A minibinder against an Enterobacteriaceae regulatory protein

The starting design was a 79-residue helical minibinder directed at a regulatory protein from Enterobacteriaceae. Nothing was measured here; all structures and binding effects are computational predictions.

Target: MDNVDLATRHFLLKSAILRSMNDALITRVTGEENGQMRLEEIERQGLFLQRMDDTGEWFCYHPLFGNFLRQRCQWELAAELPEIHRAAAESWMAQGFPSEAIHHALAAGDALMLRDILLNHAWSLFNHSELSLLEESLKALPWDSLLENPQLVLLQAWLMQSQHRYDPASPC

Starting binder: SKPKSQAEAFMIRKAVLYKGLDGTWDRLSRDTRVKIAAVLNKYAGEHQRIYLGGGSEQEKRRIDNAIENAVRQVIKDNQ

The binder laid two helices across a helical, largely hydrophobic face of the target. From helix 1, Phe10, Met11 and Lys14 gathered around target Leu154, with Met11 also reaching Trp123 and Leu155. Binder Trp25, in the connecting loop, rested on target Pro150 and Val153 and hydrogen-bonded to the backbone of Leu147 and Glu148. Helix 2 ran from a salt bridge between Arg30 and target Asp144 to a cluster of contacts around target Trp158. Each variant was compared with the template, meaning the best design up to that point.

Variant 1. With Ala44His, the binder's engagement with the target was predicted to be severely impaired. Ala44, in helix 2, had sat against target Ala157 and Gln161, whereas the histidine variant could not be placed with confidence. The space there probably suited a methyl group and could not take a ring.

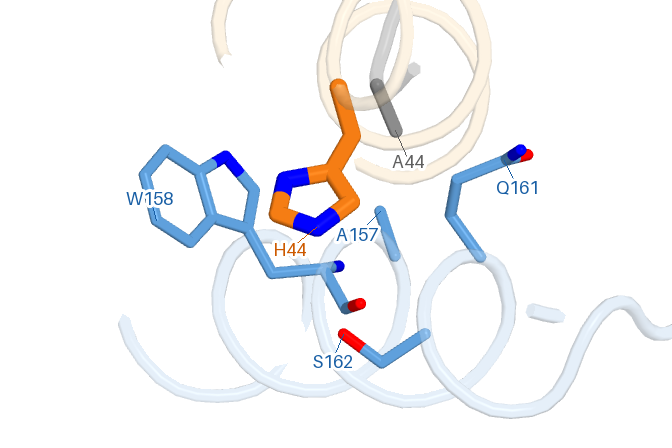
Ala44His laid onto the earlier pose near target Ala157, Trp158, Gln161 and Ser162, with the old side chain gray, the new one orange and target residues blue. Dashes in these pictures mark polar contacts in a single prediction; the discussion ignores those that don't recur across predictions.

Variant 2. Ile12Tyr was expected to leave affinity essentially intact. Neither side chain at this helix 1 position made steady contact with the target, so the aromatic ring apparently had little to offer. Binder Arg13 picked up a contact with target Leu154, but the template stayed as it was.

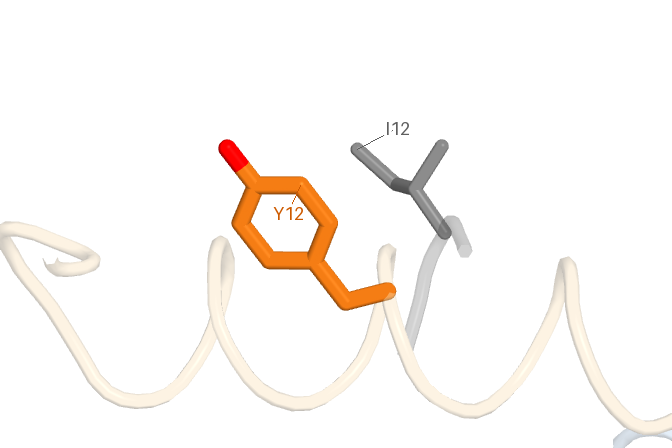
Ile12Tyr, with the old binder laid onto the new pose and no target residue close enough to draw.

Variant 3. The computed estimate was that Met11Ile weakened binding. Methionine had reached from helix 1 to target Trp123, Leu154 and Leu155, while isoleucine only grazed Trp123. A shorter side chain, branched near the backbone, may have fitted this spot poorly.

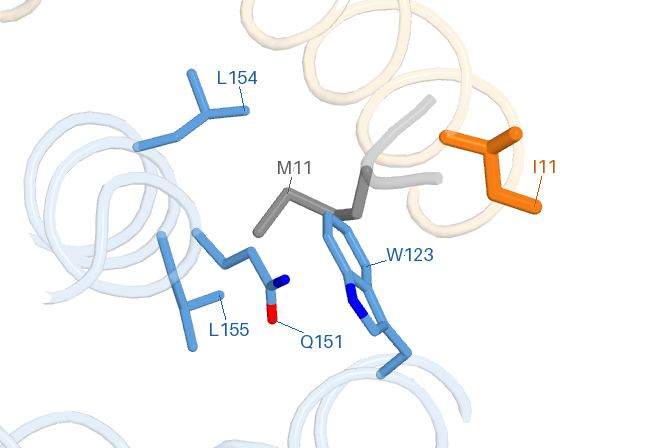
Met11Ile beside target Trp123, Gln151, Leu154 and Leu155.

Variant 4. According to the structural model, Gln48Tyr decreased binding. In helix 2, glutamine had packed on target Trp158 and Gln161 while hydrogen-bonding to Ser162 and the Trp158 backbone. Tyrosine lay against all three residues but made neither hydrogen bond, and binder Asn41 lost its contact with target Ala157. The ring seemed a poor substitute for the amide's polar interactions.

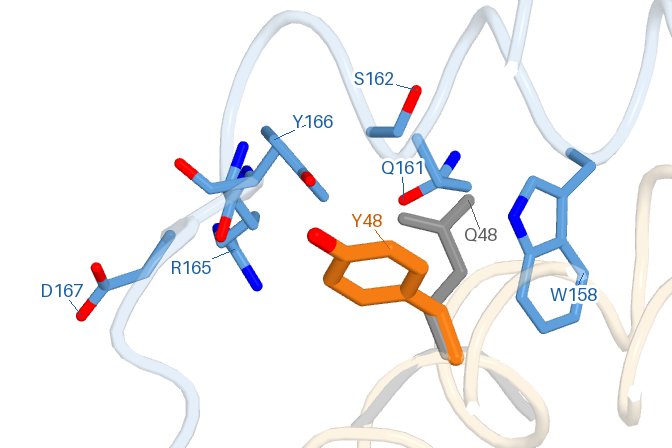
Gln48Tyr, with the old binder laid onto the new pose, near target Trp158, Gln161 and Ser162.

Variant 5. Next to the template, the Arg30Pro variant was predicted to bind far worse. Arginine had paired with target Asp144 and lain across Trp143 and Leu147; proline kept none of this. Lacking a backbone NH, it may also have disturbed the beginning of helix 2. New contacts from binder Ala9, Phe10 and Arg13 did not make up the loss.

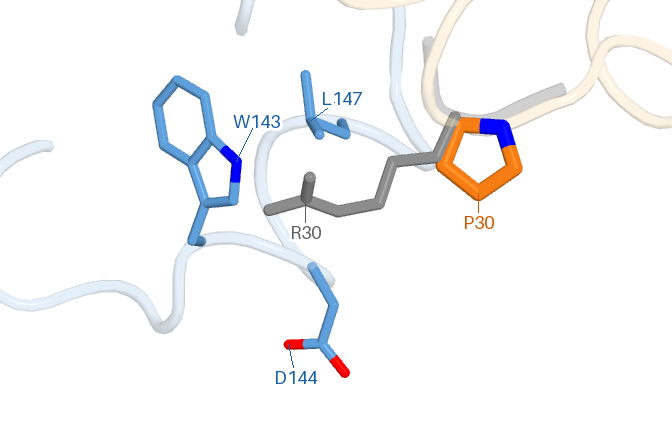
Arg30Pro beside target Trp143, Asp144 and Leu147.

Variant 6. If the binder took on Val34Gly, its engagement would likely be impaired, the prediction indicated. Valine had packed against target Leu147, but glycine only brushed Leu147 and Trp143. Removing the side chain probably cost hydrophobic contact and made helix 2 more flexible.

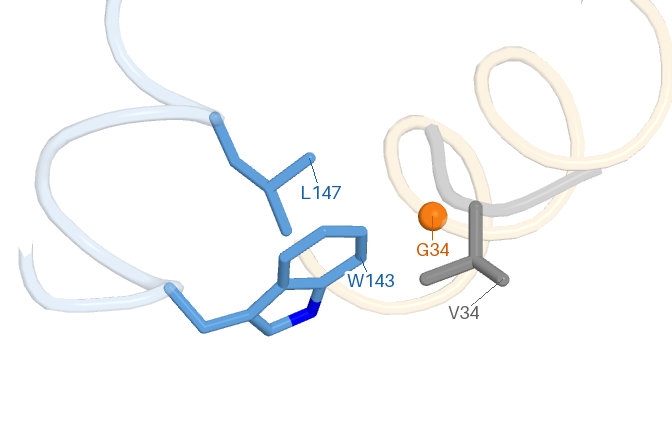
Val34Gly beside target Trp143 and Leu147.

Variant 7. Met11Arg was expected to leave affinity about where it was. Arginine held none of methionine's contacts with target Trp123, Leu154 and Leu155. Elsewhere, binder Arg13 reached target Leu154 and Arg33 hydrogen-bonded to the Leu147 backbone, while Gln48 lost its contact with Gln161. These shifts may have compensated, so lost packing alone was an incomplete explanation for the isoleucine result. The template kept Met11.

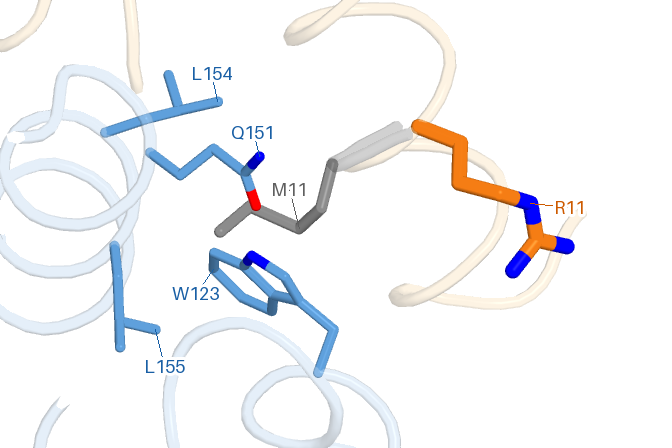
Met11Arg beside target Trp123, Gln151, Leu154 and Leu155.

Variant 8. The prediction was that Asp26Lys greatly weakened binding. Asp26, in the loop after helix 1, had only skimmed target Glu148, and no reliable pose emerged with lysine. The contacts did not explain this, since a positive charge near a glutamate might have seemed helpful. Aspartate may instead have supported the shape of the loop carrying Trp25.

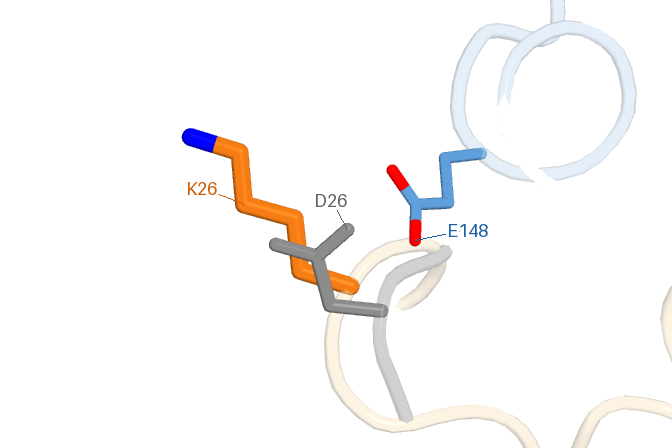
Asp26Lys beside target Glu148.

Variant 9. In the structural model, Arg33Asp sharply decreased binding. Arg33 had extended from helix 2 onto target Leu147, and the aspartate variant had no dependable placement. A short, negative side chain probably lacked the reach and was unwelcome near target Asp144 and Glu148.

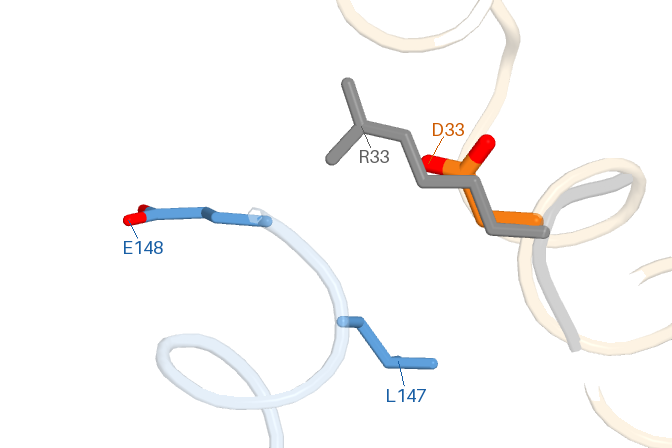
Arg33Asp laid onto the earlier pose near target Leu147 and Glu148.

Variant 10. Compared with the template, the Lys4Ile variant was predicted to bind better. Neither residue, in the loop before helix 1, touched the target steadily, so the contacts left the gain unexplained. An indirect effect on how helix 1 sat was possible. This variant became the template.

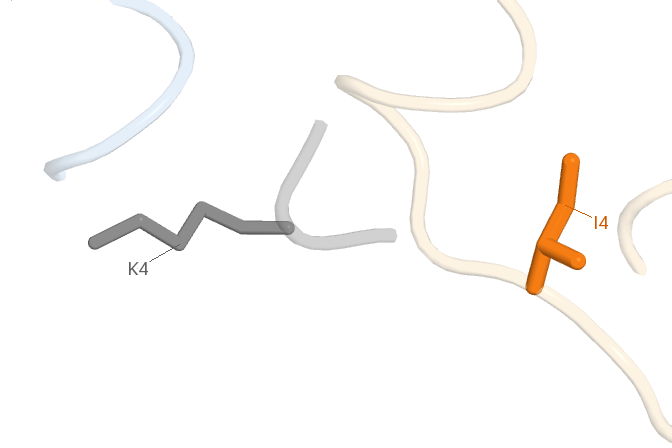
Lys4Ile, with the old binder laid onto the new pose and no target residue close enough to draw.

Variant 11. With Asn41Leu, engagement was predicted to be severely impaired. Asn41, midway along helix 2, had rested on target Ala157, and with leucine the complex could not be modelled confidently. The similarity in size suggested that this site was sensitive to shape or polarity. Asn41 was retained.

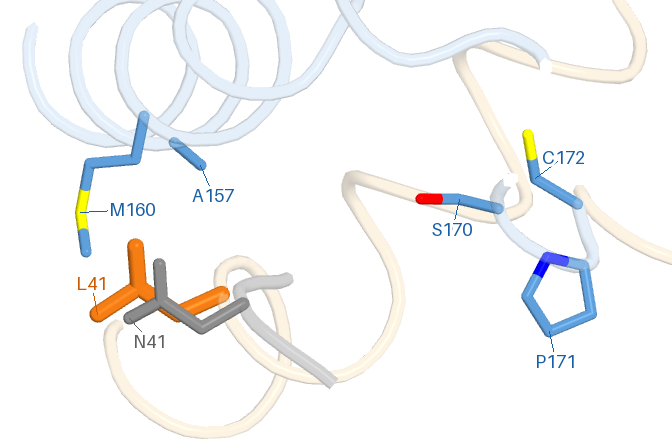
Asn41Leu near target Ala157, Met160 and Pro171.

Variant 12. Arg13Met was expected to raise affinity. In the template, Arg13 lay on target Leu154 and Trp158, and methionine kept both contacts. It plausibly suited these hydrophobic partners by offering a long, flexible chain without a charge to bury. Also in helix 1, Gln6 gained contacts with target Phe126 and Trp158, and Phe10 with Gln151, although binder Arg30 and Val34 came away from target Leu147. The swap was carried forward alongside Lys4Ile.

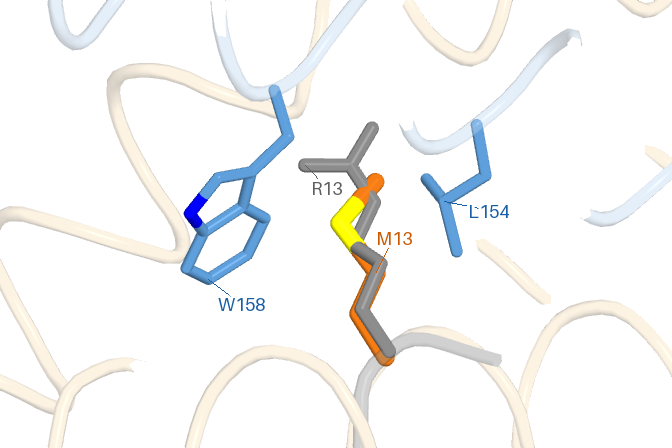
Arg13Met beside target Leu154 and Trp158.

Variant 13. The computed estimate was that Arg33Lys left binding roughly unchanged. Lysine still packed on target Leu147 but dropped the hydrogen bond that arginine made to its backbone in this template. Binder Trp25 also lost its bond to the Glu148 backbone. Taken with the aspartate result, this suggested that length and positive charge mattered more than those bonds. Arg33 stayed.

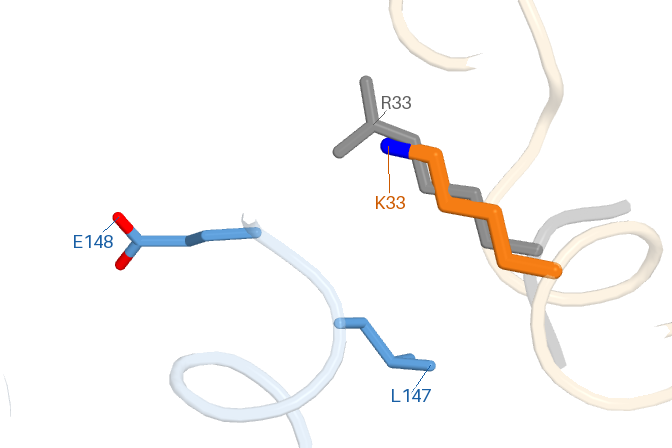
Arg33Lys beside target Leu147 and Glu148.

Variant 14. According to the structural model, Glu59Gln had little effect on binding. This helix 3 position made no steady target contact with either residue, which probably explained why removing its charge mattered so little. The swap was not kept.

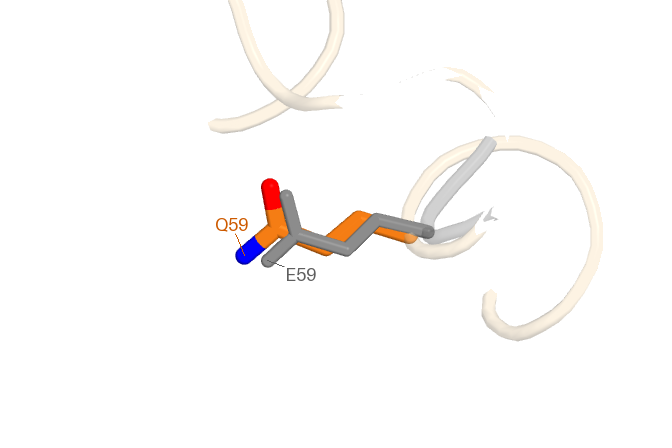
Glu59Gln, with no target residue close enough to draw.

Variant 15. Next to the template, the His47Val variant was predicted to bind about equally well. Both side chains packed from helix 2 onto target Trp158, so a small aliphatic group apparently served as well as the ring. The template kept histidine.

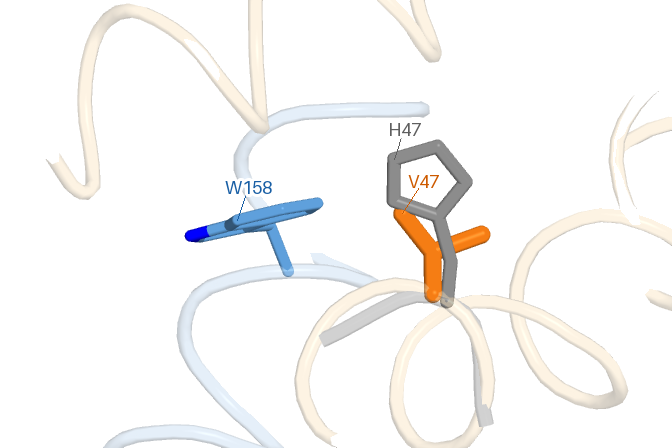
His47Val beside target Trp158.

Variant 16. If the binder took on Leu40Lys, its modelled engagement would be severely impaired. Leu40 had nestled against target Val153 and Leu154. The variant adopted a different pose, with lysine against target Trp158 and Gln161. The cost of burying a charge on the original hydrophobic patch probably drove the shift, and the swap was dropped.

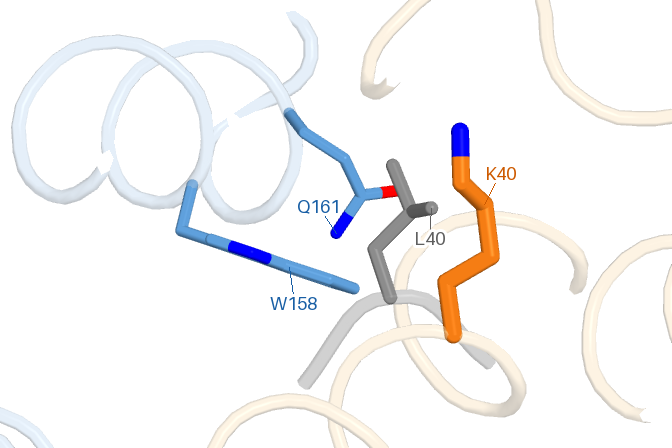
Leu40Lys, with the old binder laid onto the new pose, near target Trp158 and Gln161.

The best design overall was variant 12, carrying Lys4Ile/Arg13Met. It was predicted to bind far better than the starting design, with a confidently modelled interface.

Final binder: SKPISQAEAFMIMKAVLYKGLDGTWDRLSRDTRVKIAAVLNKYAGEHQRIYLGGGSEQEKRRIDNAIENAVRQVIKDNQ

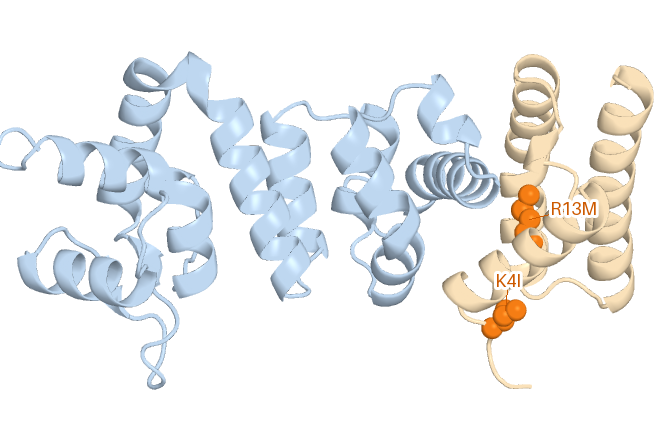
The whole final complex, with the target pale blue, the binder pale orange and the Lys4Ile/Arg13Met side chains as orange spheres.

The predictions favored hydrophobic cover for target Val153, Leu154 and Trp158. In the final model this came chiefly from binder Phe10, Met13 and Leu40, with Trp25 lying over target Leu147, Pro150 and Val153. Phe10 and Trp25 were never swapped, so their importance was inferred from contacts alone. Methionine was preferred to arginine at binder position 13, and isoleucine to lysine at position 4, the latter for no evident reason.

Along helix 2, the predictions favored arginine at 30 facing target Asp144, a long positive side chain at 33, valine over glycine at 34, asparagine at 41, a small residue at 44 and a hydrogen-bonding amide at 48. Aspartate was preferred at loop position 26. Binder positions 12, 47 and 59 tolerated the swaps tried, and position 11 accepted arginine but not isoleucine. The changes most strongly disfavored were proline at 30, charge reversal at 26 or 33, lysine at 40, and leucine at 41 or histidine at 44, where helix 2 lay against target Ala157.